# Side-chain recognition between a nanobody and ribosomal protein bS16

The starting design was a 125-residue nanobody (VHH) set against bS16, a protein of the bacterial small ribosomal subunit. All structures and effects described here came from computation, and none was measured in an experiment. Residues are numbered sequentially along each chain, not by an antibody convention.

Target sequence: MAVKIRLQRYGSKKRPFYRLVAADSRNKRDGRYLEIIGTYNPLTEPATVKIDEDKAQRWLAEGAQVTDTVKNLFKNAGITKKVN

Starting nanobody: QVQLQESGGGLVQAGGSLRLSCAASGHTSRISLMGWFRQAPGKEREFVGAIRRSSSRTSYADSVKDRFTISRDNAKNTVYLEMNNLKPEDTAVYYCAADSQIILATYIPSAWAYWGQGTQVTVSS

The nanobody's CDR3 loop lay along a strand of the target, where Ile102 and Leu104 made backbone-to-backbone hydrogen bonds with the target's Ile51 and Val49. The target's Lys50 formed a salt bridge with CDR3 Asp99 and also met Gln101, Ile103 and the backbone of Ala111. Further along CDR3, Tyr107 and Ile108 rested on Pro46 in a target loop.

Outside CDR3, the binder's Arg30 paired with the target's Asp52, and its Arg52 and Ser54 hydrogen-bonded to the target's Ala77 backbone and Glu53, respectively. Each trial edited the nanobody and was compared with the template, meaning the best design up to that point.

## Trial 1: D99N

Asp99, the salt-bridge partner of the target's Lys50, was changed to asparagine. The edit was predicted to weaken binding sharply, and the variant had no reliable placement on the target. Asparagine is nearly the same shape as aspartate but neutral, so the lost charge was the likely cause.

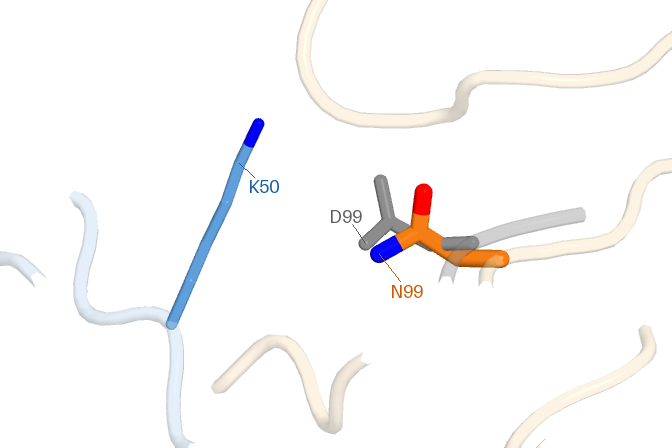
D99N beside the target's Lys50, with the old side chain in gray, the new one in orange and the target in blue. These views use one predicted model apiece and draw its polar contacts as dashes; the discussion ignores those that don't recur across predictions.

## Trial 2: I103L/I108W

Ile103 lay against the target's Lys50 and Ile108 against its Pro46. With leucine and tryptophan in their places, the design ranked far lower, and no dependable complex emerged. Leucine moves the side-chain branch outward and tryptophan adds considerable bulk. Either could have spoiled the fit.

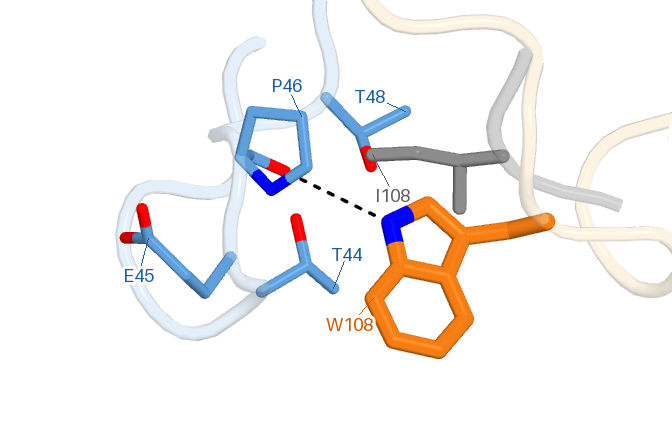
I108W near the target's Thr44, Glu45, Pro46 and Thr48.

## Trial 3: Q101M/I102H

Methionine replaced Gln101, which touched the target's Lys50 and Ile51, and histidine replaced Ile102, which bonded to the Ile51 backbone and leaned on Glu53. The modelled interaction got weaker.

Met101 additionally reached the target's Gly38 and Asp52, while His102 kept the backbone bond but traded Glu53 for Ala77. Wider contact did not mean a better fit, although the loss could not be assigned to either edit.

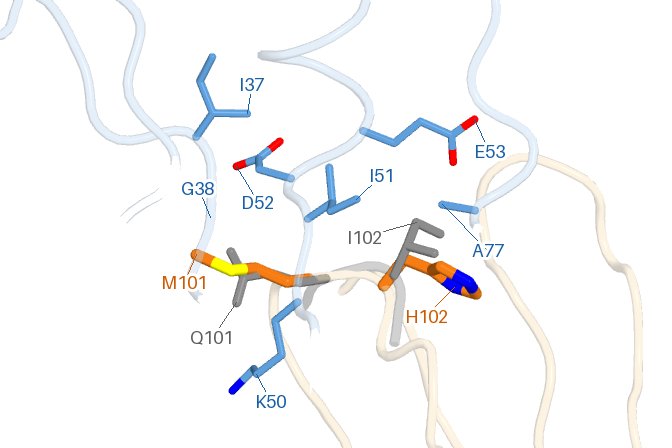
Q101M/I102H among target residues including Gly38, Lys50, Ile51, Asp52, Glu53 and Ala77.

## Trial 4: Y107I

Tyr107, which rested on the target's Pro46, became isoleucine. This was predicted to boost binding, and the variant became the template.

Ile107 still touched Pro46, so a compact aliphatic group may have suited the proline ring better than a large phenol. The gain came even though the salt bridge from the binder's Arg30 to the target's Asp52 disappeared.

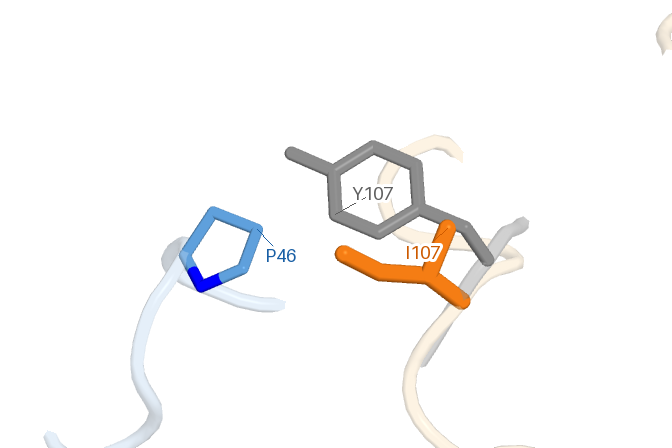
Y107I against the target's Pro46.

## Trial 5: I102M

In the new template, Ile102 met the target through its backbone bond to Ile51. With methionine there, the nanobody was predicted to bind much more weakly.

The bond survived, so the contacts did not explain the drop. Isoleucine branches at its β-carbon and favors an extended backbone, and it may have braced this stretch in a way that flexible methionine could not.

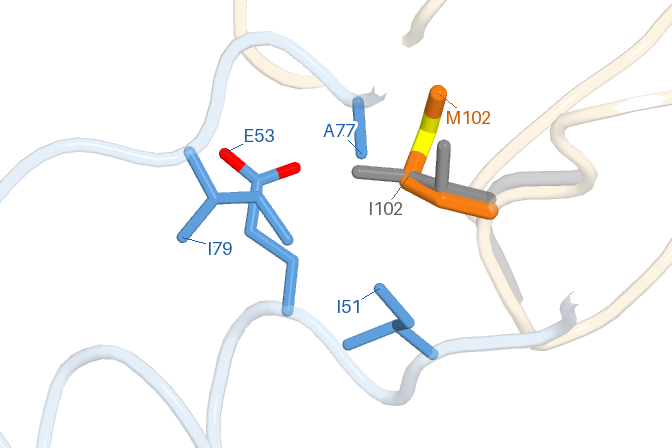
I102M near the target's Ile51, Glu53, Ala77 and Ile79.

## Trial 6: Q101H/I108S

Gln101, now touching the target's Lys50, Ile51 and Asp52, became histidine, while Ile108 on the target's Pro46 became serine. The pair was predicted to diminish binding.

His101 kept the same neighbors, but Ser108 left Pro46 and only grazed Thr48. The binder's Ala105 moved onto Pro46. Loss of nonpolar cover at position 108 was a plausible cause, though this trial alone could not separate the edits.

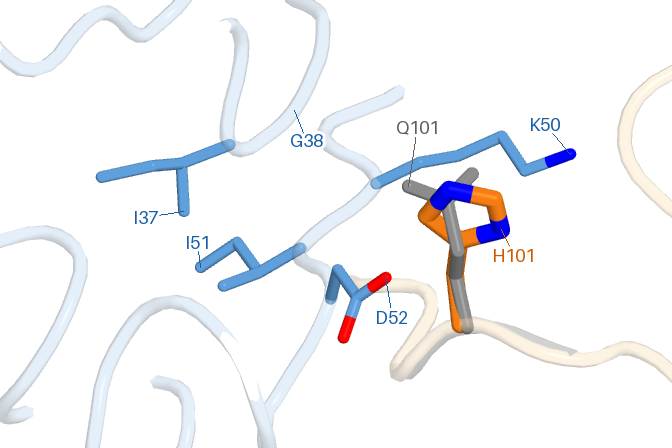
Q101H beside the target's Ile37, Gly38, Lys50, Ile51 and Asp52.

## Trial 7: L104W

Leu104 bonded to the backbone of the target's Val49 and nestled among Val49, Asn76 and Ala77, between strand and helix. When it was enlarged to tryptophan, the modelled interaction got much weaker.

Trp104 kept the backbone bond but touched Leu73 in place of Ala77, suggesting that the indole could not sit as leucine had. The return of the binder's Arg30 salt bridge to Asp52 did not compensate.

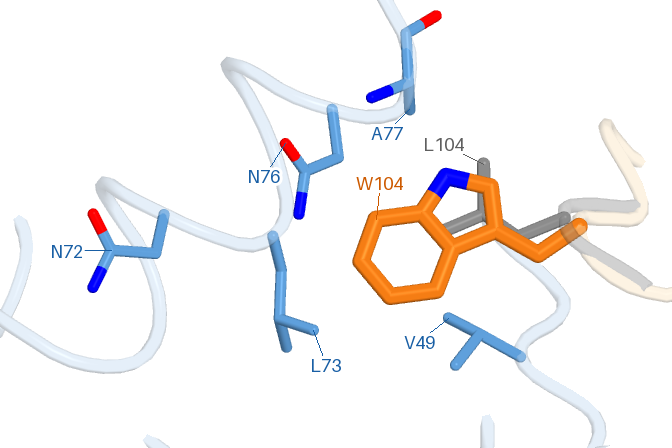
L104W among the target's Val49, Asn72, Leu73, Asn76 and Ala77.

## Trial 8: L104M

The same leucine, lodged against the target's Val49, Asn76 and Ala77, was next changed to methionine. The variant ranked lower, though by less than the tryptophan variant had.

Met104 preserved the backbone bond and the same packing partners. Any difference therefore lay in finer detail, perhaps because leucine's forked end filled the space more snugly than a linear chain.

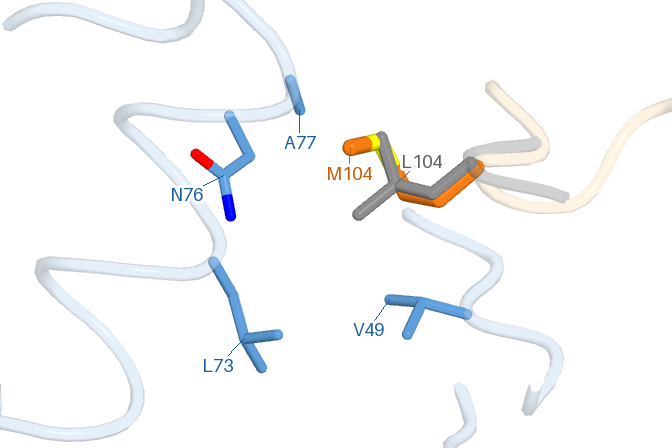
L104M with the target's Val49, Leu73, Asn76 and Ala77.

## Trial 9: I102S

Serine replaced Ile102, whose backbone paired with the target's Ile51. Binding was predicted to weaken greatly, and the nanobody's position became uncertain. Serine can make the same backbone bond in principle, so isoleucine's nonpolar bulk or its conformational preference probably mattered as well.

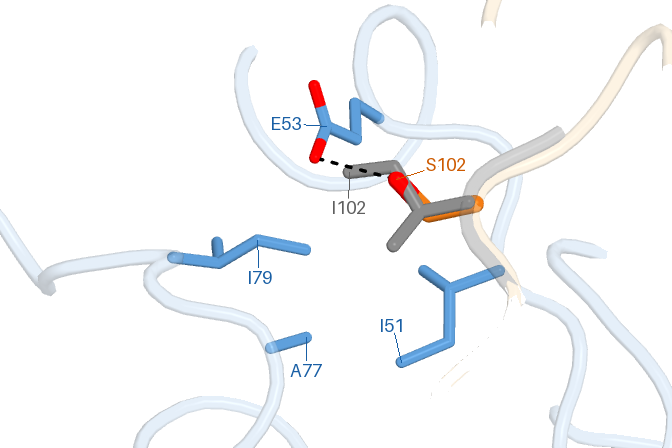
I102S near the target's Ile51, Glu53, Ala77 and Ile79.

## Trial 10: D99E

Asp99, paired with the target's Lys50, was lengthened to glutamate. The variant was predicted to bind more weakly.

Glu99 retained the salt bridge and also pressed against Lys50, but the binder's Ile103 lost contact with that lysine. Keeping the charge apparently preserved the complex, while the extra methylene may have disturbed the packing around it.

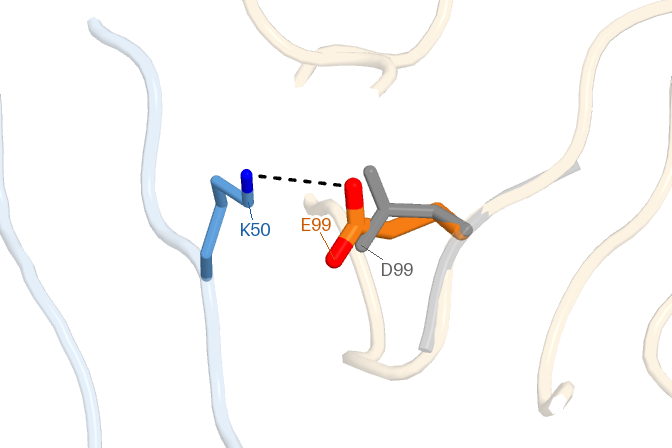
D99E beside the target's Lys50.

## Trial 11: D99T

Threonine took the place of Asp99 opposite the target's Lys50. The design ranked far lower and yielded no trustworthy binding arrangement. A hydroxyl can accept a hydrogen bond from lysine but cannot balance its charge, which fitted the result with asparagine.

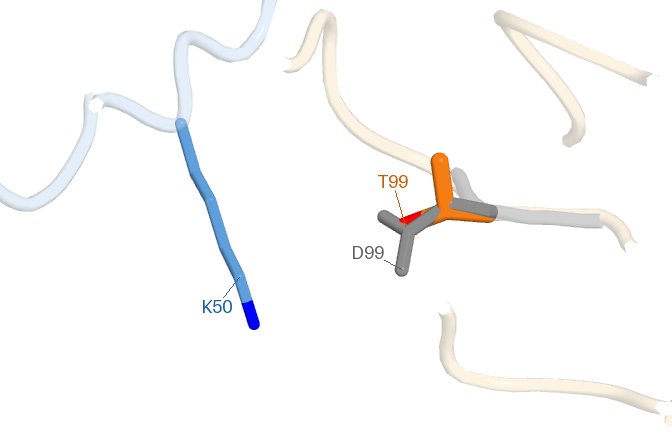
D99T facing the target's Lys50.

## Trial 12: D99S/I102W

Serine replaced Asp99, the partner of the target's Lys50, and tryptophan replaced Ile102, which bonded to the target's Ile51. Together they were predicted to diminish binding severely, and the complex could not be modelled reliably. Both positions had been sensitive to single edits, so the missing charge, the added bulk or both could have been responsible.

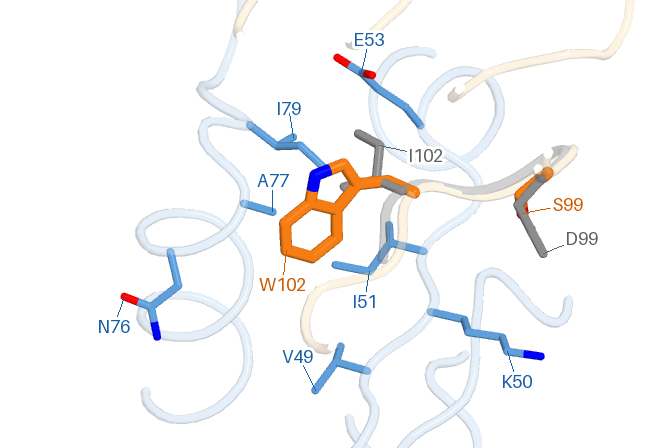
D99S/I102W among target residues including Val49, Lys50, Ile51, Glu53 and Ala77.

## Trial 13: I102T/I103L

Ile102, bonded to the target's Ile51, became threonine, and Ile103, lying on the target's Lys50, became leucine. The modelled interaction got far weaker, with no well-defined docking position.

Threonine keeps β-branching but is smaller and more polar, whereas leucine keeps the nonpolar bulk but loses β-branching. Either change might have unsettled the strand pairing. As in trial 2, the effect of I103L was not isolated.

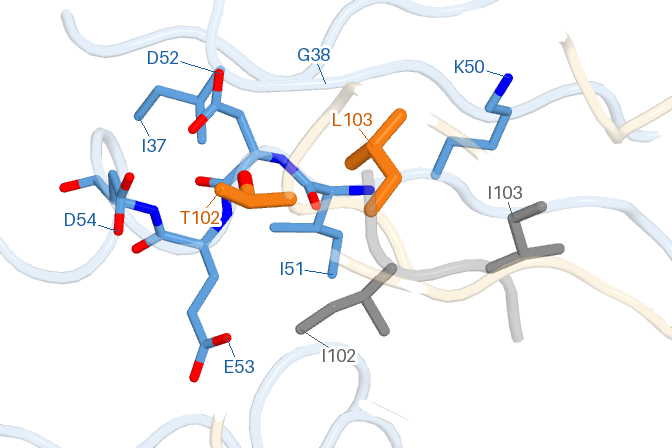
I102T/I103L laid onto the template's pose, near target residues including Lys50, Ile51, Asp52 and Glu53.

## Trial 14: R52L/S54G

In CDR2, Arg52 hydrogen-bonded to the backbone of the target's Ala77, and Ser54 to the target's Glu53. Changing them to leucine and glycine was predicted to weaken binding greatly, and left the nanobody without a convincing placement. Neither replacement has a side chain that can donate a hydrogen bond, so CDR2 probably lost useful support, though each edit's share was unknown.

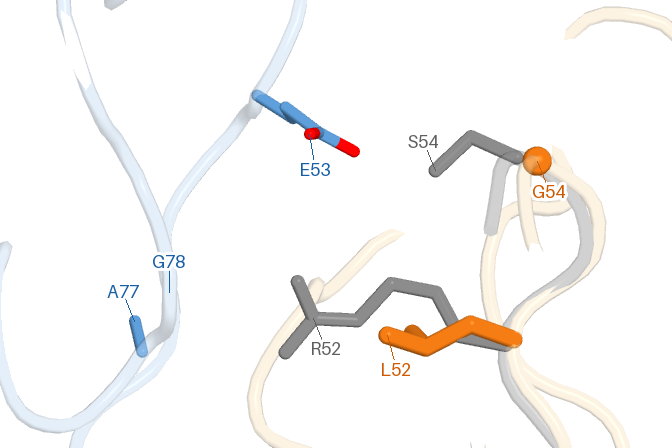
R52L/S54G laid onto the template's pose, near the target's Glu53, Ala77 and Gly78.

## Trial 15: Q101H/I108V

Histidine again replaced Gln101 beside the target's Lys50, Ile51 and Asp52, this time with valine replacing Ile108 on the target's Pro46. The variant was predicted to bind more tightly and became the template, carrying both edits along with Y107I.

His101 kept glutamine's partners. Val108 touched Thr44 and Thr48 as well as Pro46, and the binder's Ala105 and Ala111 also settled onto Thr48. Since this design differed from trial 6 only at position 108, valine was favored over serine there, probably because a compact nonpolar group let the surfaces close up. Whether histidine itself helped remained unresolved.

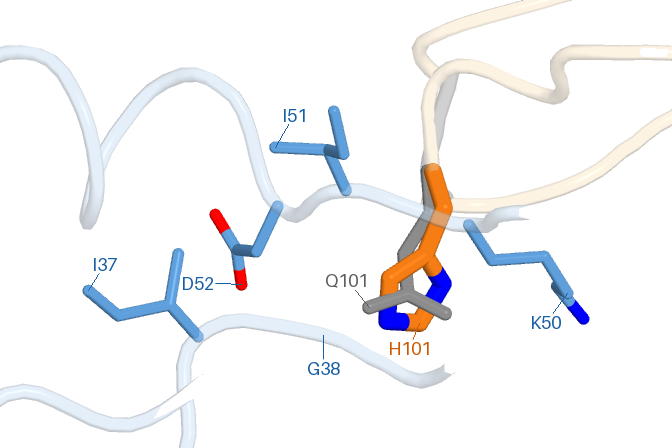
Q101H with the target's Ile37, Gly38, Lys50, Ile51 and Asp52.

## Trial 16: L104Q

Leu104, set among the target's Val49, Asn76 and Ala77, was changed to glutamine. The design ranked far lower, and its orientation on the target was unresolved. Glutamine is of roughly similar size, but partly burying its amide beside valine and alanine would probably be costly. Together with tryptophan and methionine, it suggested that both shape and nonpolar character counted here.

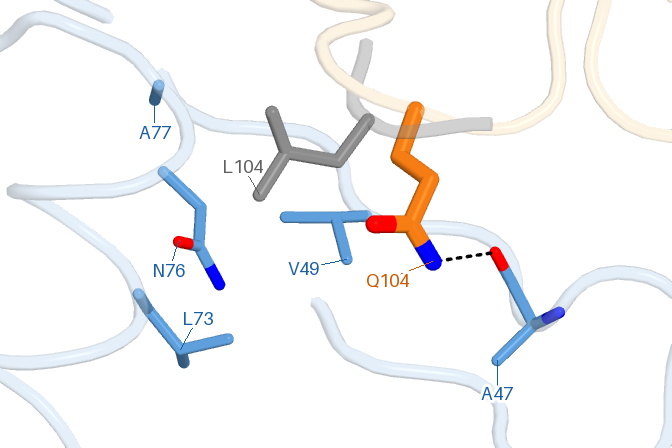
L104Q near the target's Ala47, Val49, Leu73, Asn76 and Ala77.

## Trial 17: D99N

Asp99 still formed its salt bridge with the target's Lys50 when asparagine was tried on the updated template. Once more the nanobody was predicted to bind far more weakly, with no credible complex. The improvements elsewhere had apparently not relieved its dependence on this charge.

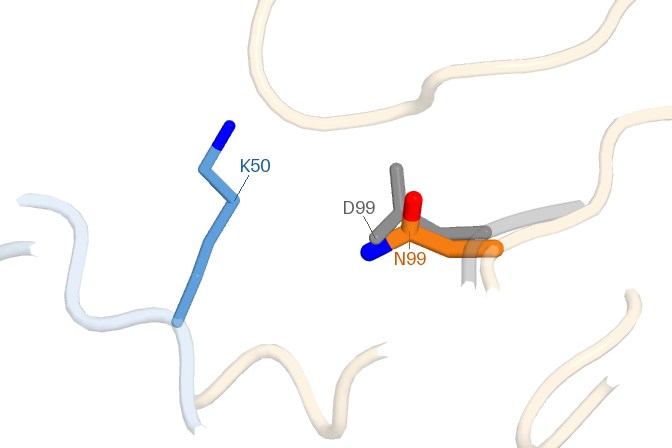
D99N opposite the target's Lys50.

## Trial 18: A111G

Ala111 touched the target's Thr48 and hydrogen-bonded through its backbone to Lys50. Removing its methyl group to give glycine was predicted to diminish binding.

The hydrogen bond remained, but position 111 lost contact with Thr48, as did the binder's Ala105 and Val108. The methyl seemed to support a small cluster around that threonine, and glycine's flexibility may also have loosened the loop.

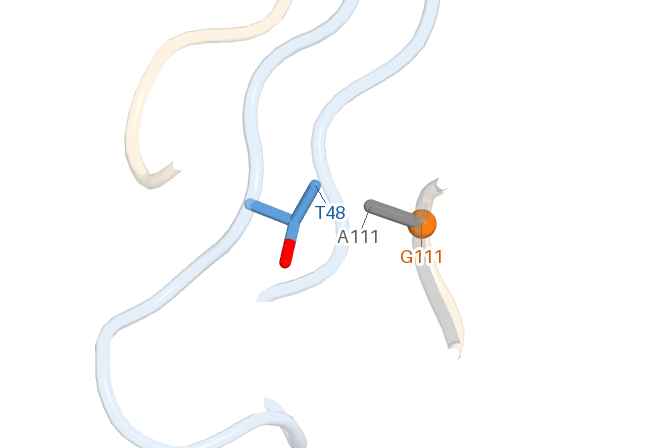
A111G beside the target's Thr48.

## Trial 19: A105G

Ala105, which also lay against the target's Thr48, was likewise reduced to glycine. The modelled interaction got stronger, and the edit was kept.

Gly105 only brushed the target's Pro46, Ala47 and Thr48, so added contact did not explain the gain. Glycine may have relieved crowding or allowed a more comfortable backbone turn just after Leu104.

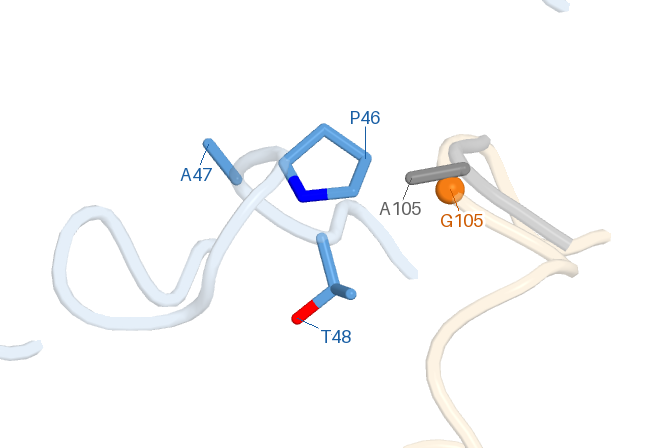
A105G near the target's Pro46, Ala47 and Thr48.

## The resulting design

The best design overall carried Q101H/A105G/Y107I/I108V. It ranked far higher than the starting nanobody, and its interface was predicted with confidence.

Final nanobody: QVQLQESGGGLVQAGGSLRLSCAASGHTSRISLMGWFRQAPGKEREFVGAIRRSSSRTSYADSVKDRFTISRDNAKNTVYLEMNNLKPEDTAVYYCAADSHIILGTIVPSAWAYWGQGTQVTVSS

All the retained edits lay in CDR3, which kept its strand pairing and its salt bridge to the target's Lys50. The binder's Arg30 now formed salt bridges with the target's Asp52 and Asp54, and its Arg52 still bonded to the target's Ala77 backbone.

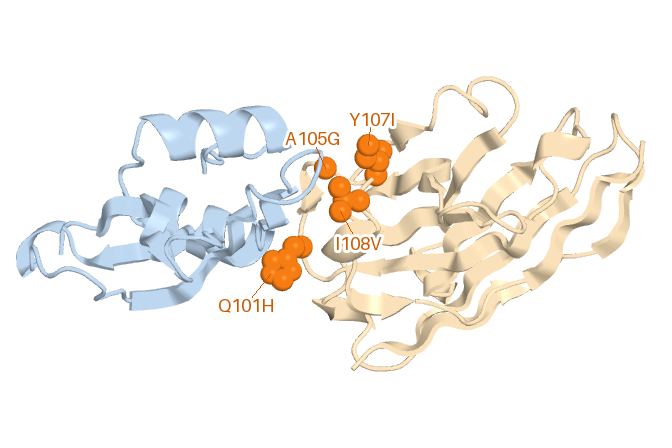
The final complex, with the target in pale blue, the nanobody in pale orange and the side chains that differ from the start as orange spheres.

## What the target wants from a binder

The predictions favored a CDR3 that paired with the target's Val49 to Ile51 strand and offered a short acidic side chain, Asp99, to Lys50. They favored isoleucine at binder position 102 and leucine at 104, the latter fitted against the target's Val49, Asn76 and Ala77. Ile103 and the polar CDR2 residues Arg52 and Ser54 also seemed worth keeping, although they were changed only in pairs. Histidine was compatible with position 101, but its own benefit was unproven.

Over the target's Thr44 to Thr48 stretch, the predictions favored compact nonpolar side chains: isoleucine at binder position 107, valine at 108 and alanine at 111, with glycine at 105. They argued against neutralizing or lengthening Asp99, replacing Ile102, putting a bulky, linear or polar residue at 104, using serine at 108 or removing the methyl at 111. Side-chain shape appeared to matter throughout, since several variants kept their contacts and were still predicted to bind more weakly.